Antibody Design Against a Pseudomonadota Protein

Our target is a Pseudomonadota protein annotated as RNA signal recognition particle 4.5S RNA.

Target sequence: MQYVDGFLAAVPTDKKQEYIEHASMAAEVFRDYGAIRLVENWGDDVPDGEVTSMPMAVQCKPGETVVMSWIIWPSKEARDAGIEAR

Starting antibody, numbered sequentially along each chain: VH: QVQLVQSGAEVRKPGASVTVSCKTSGYTFTDYNIVWVRQAPGQGLEWMGVIVRRNGTTYFAQKFKGRVTLTRDTSTSTVFMELSSLRSDDTAIYYCARFDNRDRGGKRSNIFDFWGQGTLVTVSS VL: DIVMTQSPLSLPVTPGEAASISCRSSQSLGFPPFPQSLDWYLQKPGQSPQLLIYLVSNRYTGVPHRFSGSGSGTEFTLKISRVEAEDVGVYYCMQGFAYYTFGQGTKVEIK

Computed backbone of the complex, before any changes:
Amino acid sequence: MQYVDGFLAAVPTDKKQEYIEHASMAAEVFRDYGAIRLVENWGDDVPDGEVTSMPMAVQCKPGETVVMSWIIWPSKEARDAGIEAR
Amino acid sequence: QVQLVQSGAEVRKPGASVTVSCKTSGYTFTDYNIVWVRQAPGQGLEWMGVIVRRNGTTYFAQKFKGRVTLTRDTSTSTVFMELSSLRSDDTAIYYCARFDNRDRGGKRSNIFDFWGQGTLVTVSS
Amino acid sequence: DIVMTQSPLSLPVTPGEAASISCRSSQSLGFPPFPQSLDWYLQKPGQSPQLLIYLVSNRYTGVPHRFSGSGSGTEFTLKISRVEAEDVGVYYCMQGFAYYTFGQGTKVEIK
């Protein structure tokens, strides 16, 4: 069964291209450590929420964009070895 | 006290192989990874690879893939680095180091906190 | 590969003076929530490297407070507030975001 690591972040909106370059390198590195792929989702139309939300969870400020990402691993064992090596 | 003690200096001809050992003490061997870093004479540091604590899985810098093998003997707390198809530009001091990548203050760190004394490998014709 | 570029490569100092070493990465080493894996090592003459600073600004155990690190993105600095004789050696920055790459080193010596 595949295993997933999930991430949530607030990234300065005017640094989107820099983030894309950083994430592309991260994807290459994670694949070399045994991951299947890295998926990046740049926030668009993200609900503000009342009790909680993605923006609240990362303390997203004006001028920042919520990014949701995940790493797909072939198994938990492969993920644990890759994460421990990195 | 944490210690990493490496085997002695080696001299080899081009095309040969060499094995350097790294014996650890003062901590639980399987709780930490071991990395290998080399330093050519008068040059800087170059990371070579890592052997993972959990299962002995290995990862290498692209430059060394196919020529480096890392193995371990958990019963003696020892890691072995073999470099094959030696060239004159492989002349260097080879270090093993303990790799600590656990959380520190809620942030994951990747540090080489204890180093072996280094092993000079000389490759000459 | 991420290239780490240090300046200066040679730094003669008088004991008691401040010293500053720069390290630049060829691309950003981190964005929130990911910490920036930028470390500093010192290799004293004839010795193995020793860790000084990890994650940009955290002093490793036993490292004197005269050492401090700062920076973000692609620009990082190690400062020594008052250089002492035992601080001579070669200082290396290292990135740990994409494998591990060391800078070419900065040799600090007494003039």

Every structure and binding outcome here is a computer prediction, not a measurement.

Design 1. We begin with heavy R54Q and K107P. Arg54 lies against target Asp80 and salt-bridges Glu84; Lys107 has no steady contact. Think of the pair as a predicted upgrade to binding, and our new running best. Gln54 still touches both acids and Pro107 stays clear, so that salt bridge looks dispensable. Proline may also stiffen its loop.

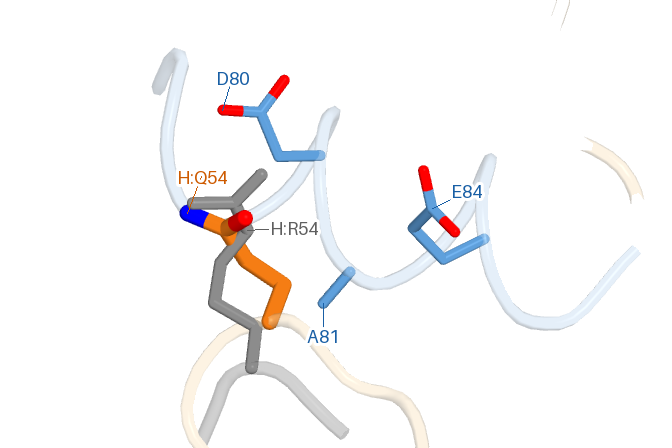
Heavy R54Q beside target Asp80, Ala81 and Glu84, with the old side chain gray, the new one orange and target residues blue. Dashes in these pictures mark polar contacts in a single prediction; some don't hold up in repeat predictions, and the text doesn't count them.

Design 2. Next come heavy Y59H and light Y99G. Tyr59 touches target Tyr33, Ala81, Gly82 and Ala85; Tyr99 covers Val29, Asp32 and Tyr33, hydrogen-bonding to Asp32. With these in place, the target is predicted to be engaged worse than by the running best. His59 keeps only Tyr33 and Ala85, and Gly99 loses its hold. Both sites probably want a tyrosine's reach.

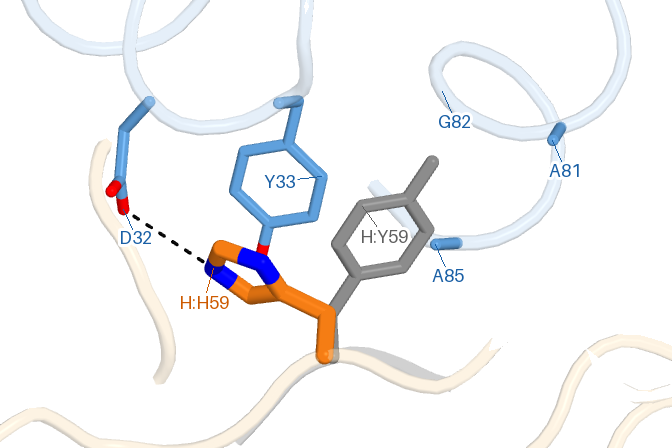
Heavy Y59H near target Tyr33, Ala81, Gly82 and Ala85.

Design 3. Now take heavy N55E, F99K and G106Y with light P33Y. Asn55 and Gly106 have no steady contact, Phe99 touches target Ala85, and Pro33 touches Ala9. These changes boost predicted affinity, and all four carry forward. Heavy Tyr106 meets target Asp5, Phe7, Phe30, Ile71 and Ile83. Light Tyr33 lies along target Phe7, Leu8 and Ala9, hydrogen-bonding to Tyr19, Ser69 and the Val67 backbone. Lys99 bonds to the backbone of Glu84 and Arg86, while Glu55 stays clear. Burying greasy strand surface plausibly helps, though we cannot divide the credit.

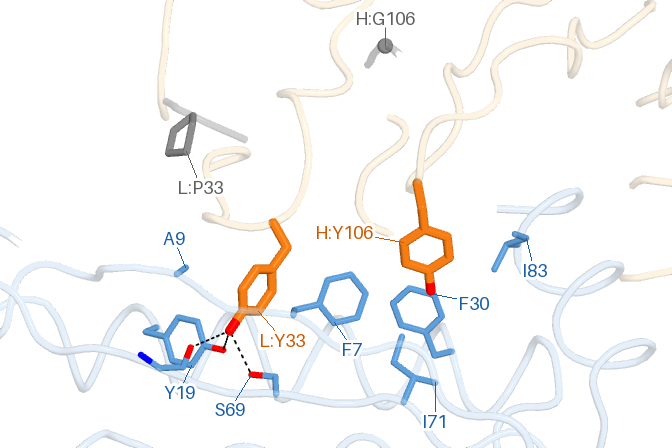
Light P33Y and heavy G106Y among target Phe7, Tyr19, Phe30 and Ile71, with the old binder laid onto the new pose.

Design 4. Consider light F97I and Y99T. Phe97 rests on target His22 and Met25, and Tyr99 on Val29, Asp32 and Tyr33. For predicted binding, the pair is very harmful. Ile97 retains only Met25, and Thr99 merely grazes Tyr33. Short, branched side chains apparently cannot cover this helix as rings do.

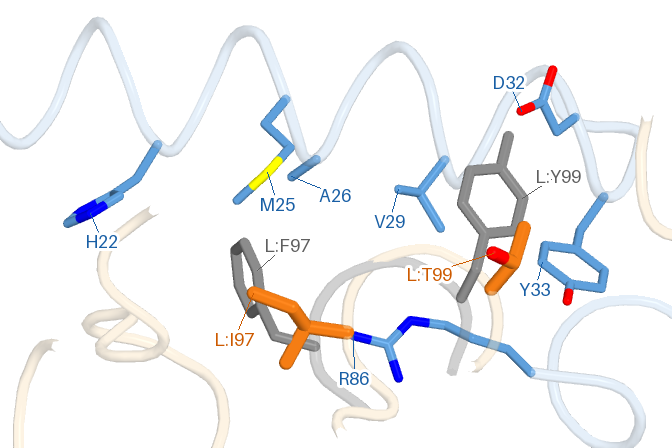
Light F97I and Y99T facing target His22, Met25, Val29, Asp32 and Tyr33.

Design 5. Heavy Q54R and light Y33P restore starting residues. Gln54 touches target Asp80, Ala81 and Glu84; light Tyr33 spans the strands and Tyr19. The modeled complex suggests looser binding than the running best. Arg54 regains its Glu84 salt bridge, but Pro33 only brushes Ala9 and Ala10. The bridge seemingly cannot repay the lost packing and hydrogen bonds.

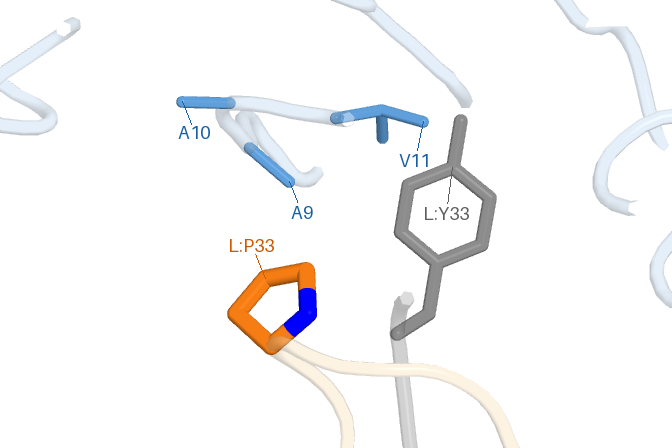
Light Y33P near target Ala9, Ala10 and Val11, with the old binder laid onto the new pose.

Design 6. Here we examine heavy Y59Q and light F34E. Tyr59 contacts target Tyr33, Ala81 and Ala85; Phe34 contacts Phe7, Phe30 and Arg86. Predicted binding is greatly diminished. Gln59 trades the alanines for Asp32, and Glu34 salt-bridges Arg86 but leaves both phenylalanines. Polar contacts seem poor substitutes for aromatic packing here.

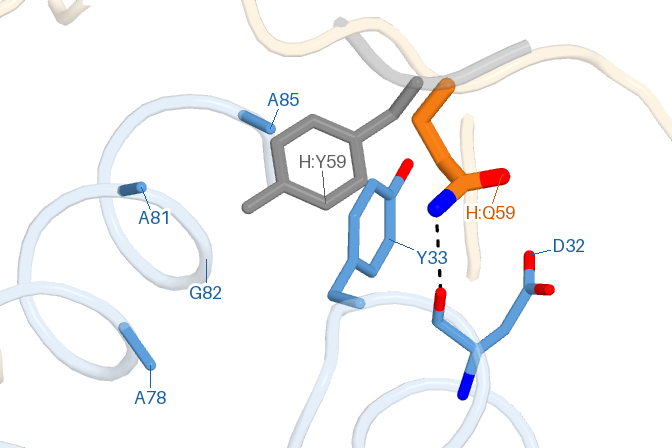
Heavy Y59Q near target Asp32, Tyr33, Ala81 and Ala85.

Design 7. We turn to heavy R53Q and N110V. Arg53 salt-bridges target Glu84, while Asn110 skims Arg86. Think of these as a predicted downgrade to binding. Val110 still skims Arg86, but Gln53 lets go, as does neighboring Gln54. Although heavy Arg104 picks up Glu84, the charge may be better placed at 53.

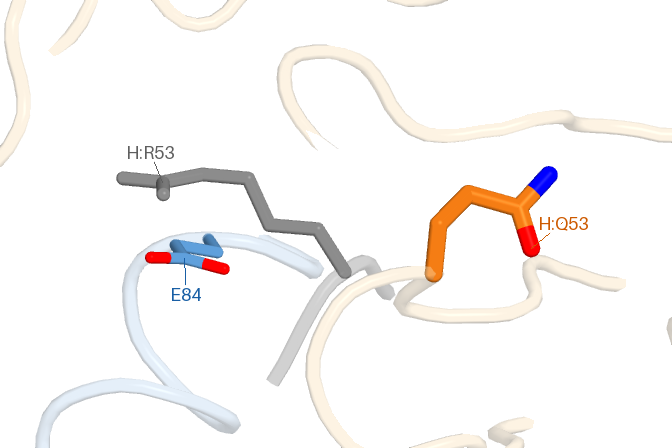
Heavy R53Q and target Glu84.

Design 8. Heavy Y106R comes with light F31L, P32V and G96V. Tyr106 occupies the patch around target Phe7; Phe31 touches Tyr19, His22 and Ala23; Pro32 touches Ala9, Val11 and Tyr19; Gly96 grazes Arg86. With these in place, the modeled target is engaged far worse than by the running best. Arg106 loses its patch, Leu31 keeps only His22, Val32 keeps only Val11, and Val96 adds nothing. Lost hydrophobic contact is the likely cost.

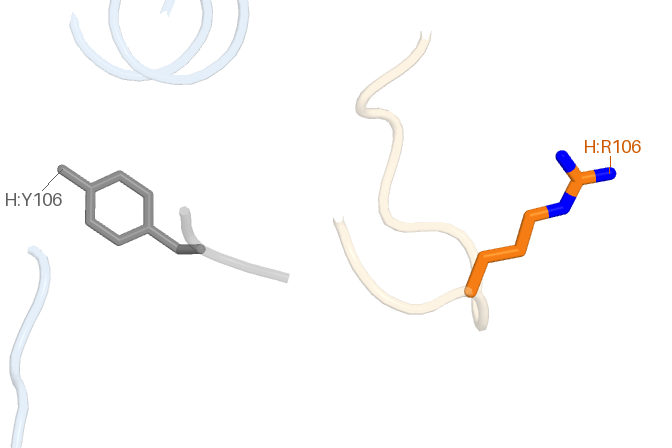
Heavy Y106R, with the old binder laid onto the new pose and no target residue close enough to draw.

Design 9. Now try heavy R108N and light Y33L. Arg108 salt-bridges target Glu84, and light Tyr33 packs along the strands with several hydrogen bonds. The changes compromise predicted affinity. Asn108 moves to Ile83, and Leu33 reaches only Ala9. Leucine lacks both ring and hydroxyl, so greasiness alone may not suffice.

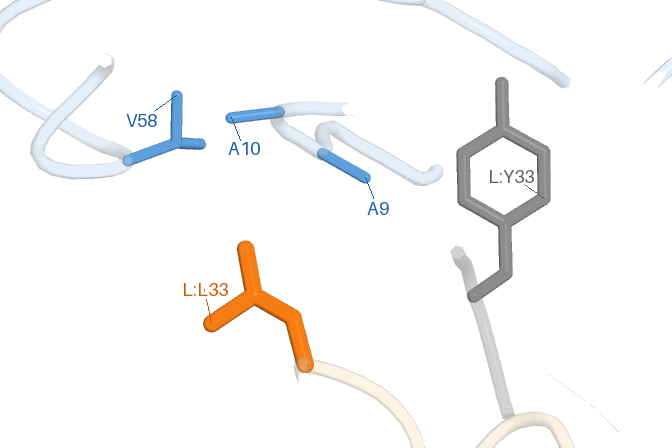
Light Y33L near target Ala9, Ala10 and Val58, with the old binder laid onto the new pose.

Design 10. Take heavy R53P and Y59M with light F34Y and F97G. Arg53 pairs with target Glu84, Tyr59 covers Tyr33 and two alanines, Phe34 meets Phe7, Phe30 and Arg86, and Phe97 meets His22 and Met25. For predicted binding, this set is severely harmful. Pro53 loses contact, Met59 leaves the alanines, Tyr34 shifts toward His22 and Ala26, and Gly97 offers only a backbone bond to Arg86. Several anchors probably weaken together.

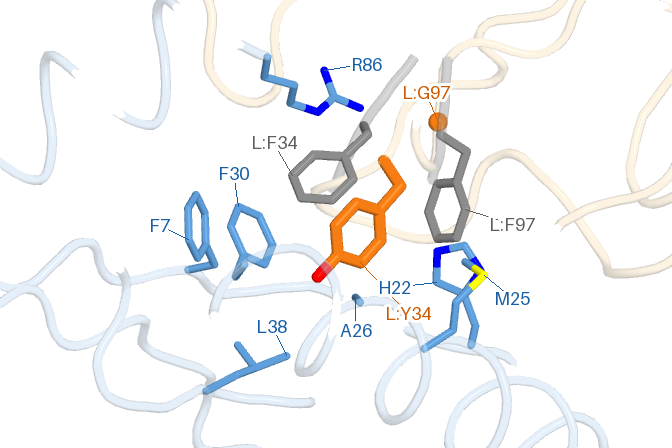
Light F34Y and F97G among target His22, Met25, Ala26, Phe30 and Arg86.

Design 11. Heavy N33D, Q54K and T57V join light Y33P. Asn33 hydrogen-bonds to target Glu84, Gln54 touches Asp80, Ala81 and Glu84, Thr57 touches Ala81, and light Tyr33 lines the strands. The model suggests much looser binding than the running best. Val57 keeps Ala81, but Lys54 disengages and Pro33 touches only Ala9. Asp33 puts a negative charge beside Glu84, likely adding repulsion.

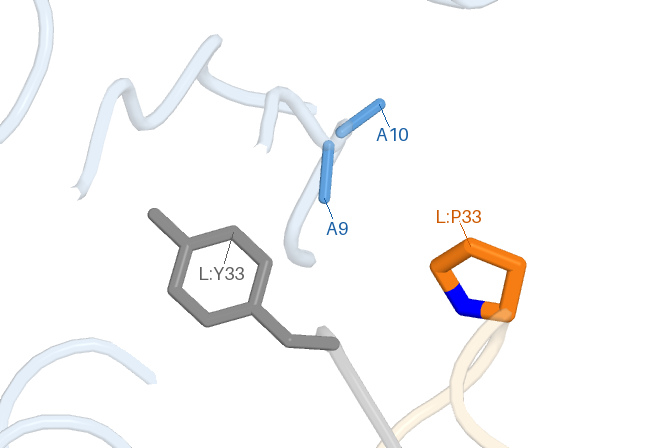
Light Y33P near target Ala9 and Ala10, with the old binder laid onto the new pose.

Design 12. Here we examine heavy V52I with light Q27V, S28P and G96E. Val52 touches target Ala81, Glu84 and Ala85, Gln27 touches Met25, Ser28 bonds through its backbone to His22, and Gly96 grazes Arg86. Predicted binding is sharply diminished. Ile52 loses Glu84, Val27 keeps Met25, and Glu96 forms no salt bridge. Pro28, lacking an amide hydrogen, loses the His22 bond, which may be part of the cost.

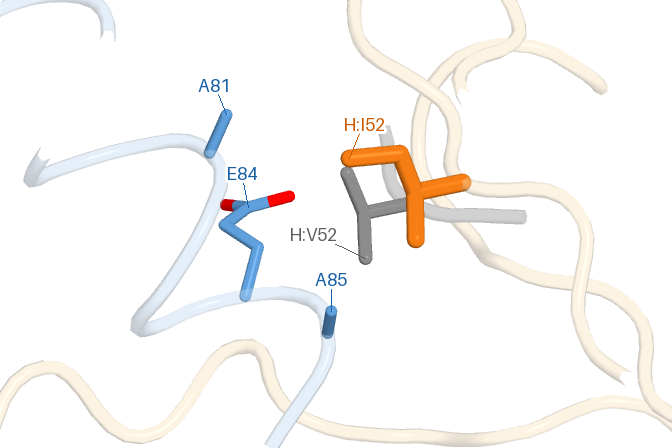
Heavy V52I beside target Ala81, Glu84 and Ala85.

Design 13. Next are heavy N110S and light G30V. Asn110 only skims target Arg86, and Gly30 only skims His22. Think of the pair as a predicted upgrade to binding; it becomes the running best. Ser110 has no steady contact, Val30 still skims His22, and light Tyr33 actually sheds some contacts. The contacts do not explain this gain.

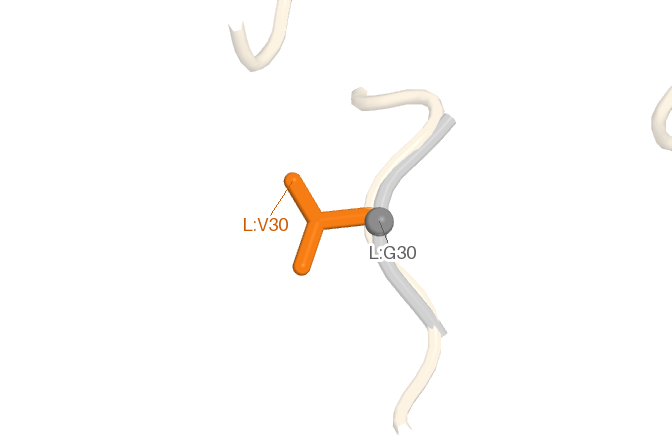
Light G30V, with no target residue close enough to draw.

Design 14. Consider heavy Y59V and light Y99W. Tyr59 covers target Tyr33, Ala81 and Ala85 and bonds to the Gly82 backbone; Tyr99 holds Val29, Asp32 and Tyr33. With these in place, predicted engagement is far worse than by the running best. Trp99 preserves its predecessor's contacts, whereas Val59 touches only Asp32. Suspicion falls on valine, though tryptophan's bulk could contribute.

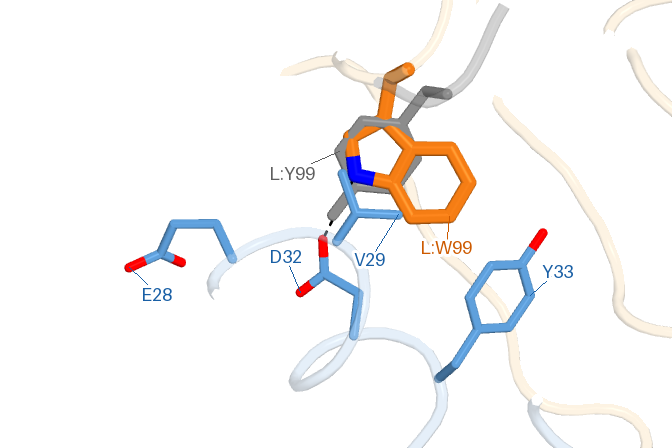
Light Y99W facing target Glu28, Val29, Asp32 and Tyr33.

Design 15. Heavy V52F accompanies light F31S, F34W and F97T. Val52 sits on target Ala81, Glu84 and Ala85, Phe31 on Tyr19, His22 and Ala23, Phe34 on Phe30 and Arg86, and Phe97 on His22 and Met25. These changes badly compromise predicted affinity. Phe52 shifts toward target Tyr33, Ser31 keeps only His22, and Thr97 makes just glancing contacts. Trp34 adds Ala26 and Val29, apparently too little to offset the losses.

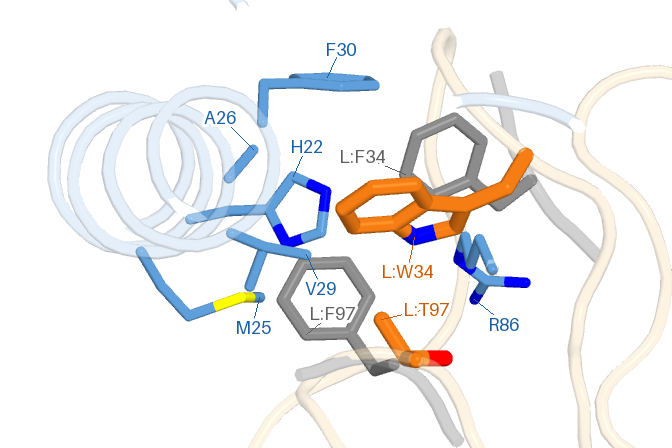
Light F34W and F97T among target His22, Met25, Ala26, Val29, Phe30 and Arg86.

Our overall best is design 13, predicted to bind far better than the start, with a confidently modeled interface. It carries heavy R54Q, N55E, F99K, G106Y, K107P and N110S, plus light G30V and P33Y.

Final sequence: VH: QVQLVQSGAEVRKPGASVTVSCKTSGYTFTDYNIVWVRQAPGQGLEWMGVIVRQEGTTYFAQKFKGRVTLTRDTSTSTVFMELSSLRSDDTAIYYCARKDNRDRGYPRSSIFDFWGQGTLVTVSS VL: DIVMTQSPLSLPVTPGEAASISCRSSQSLVFPYFPQSLDWYLQKPGQSPQLLIYLVSNRYTGVPHRFSGSGSGTEFTLKISRVEAEDVGVYYCMQGFAYYTFGQGTKVEIK

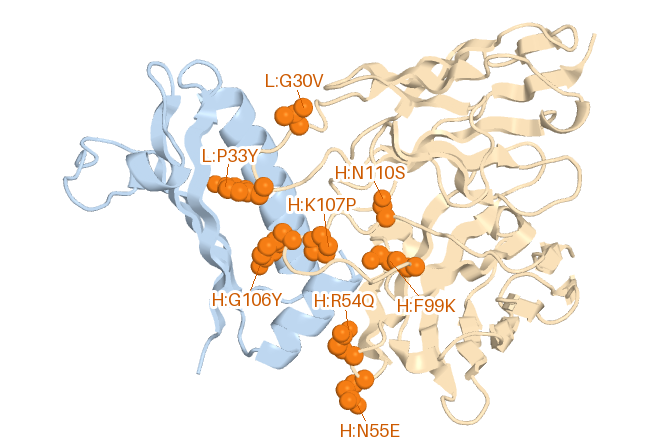
The whole final complex, target pale blue and binder pale orange, with side chains that differ from the start as orange spheres.

So what does this target want? The predictions favor aromatic coverage: heavy Tyr106 and light Tyr33 on the strands around target Phe7, light Phe31, Phe34, Phe97 and Tyr99 along the helix from Tyr19 to Tyr33, and heavy Tyr59 reaching across to Ala81 and Ala85. Around target Glu84, they favor hydrogen-bond donors at heavy Asn33, Lys99 and Asn101, a positive Arg53, a neutral Gln54 and a compact Val52. They disfavor shrinking the rings, swapping them for charges, placing an acid beside Glu84, or putting proline at light 28. Because changes always came in groups, each single-position preference remains an inference.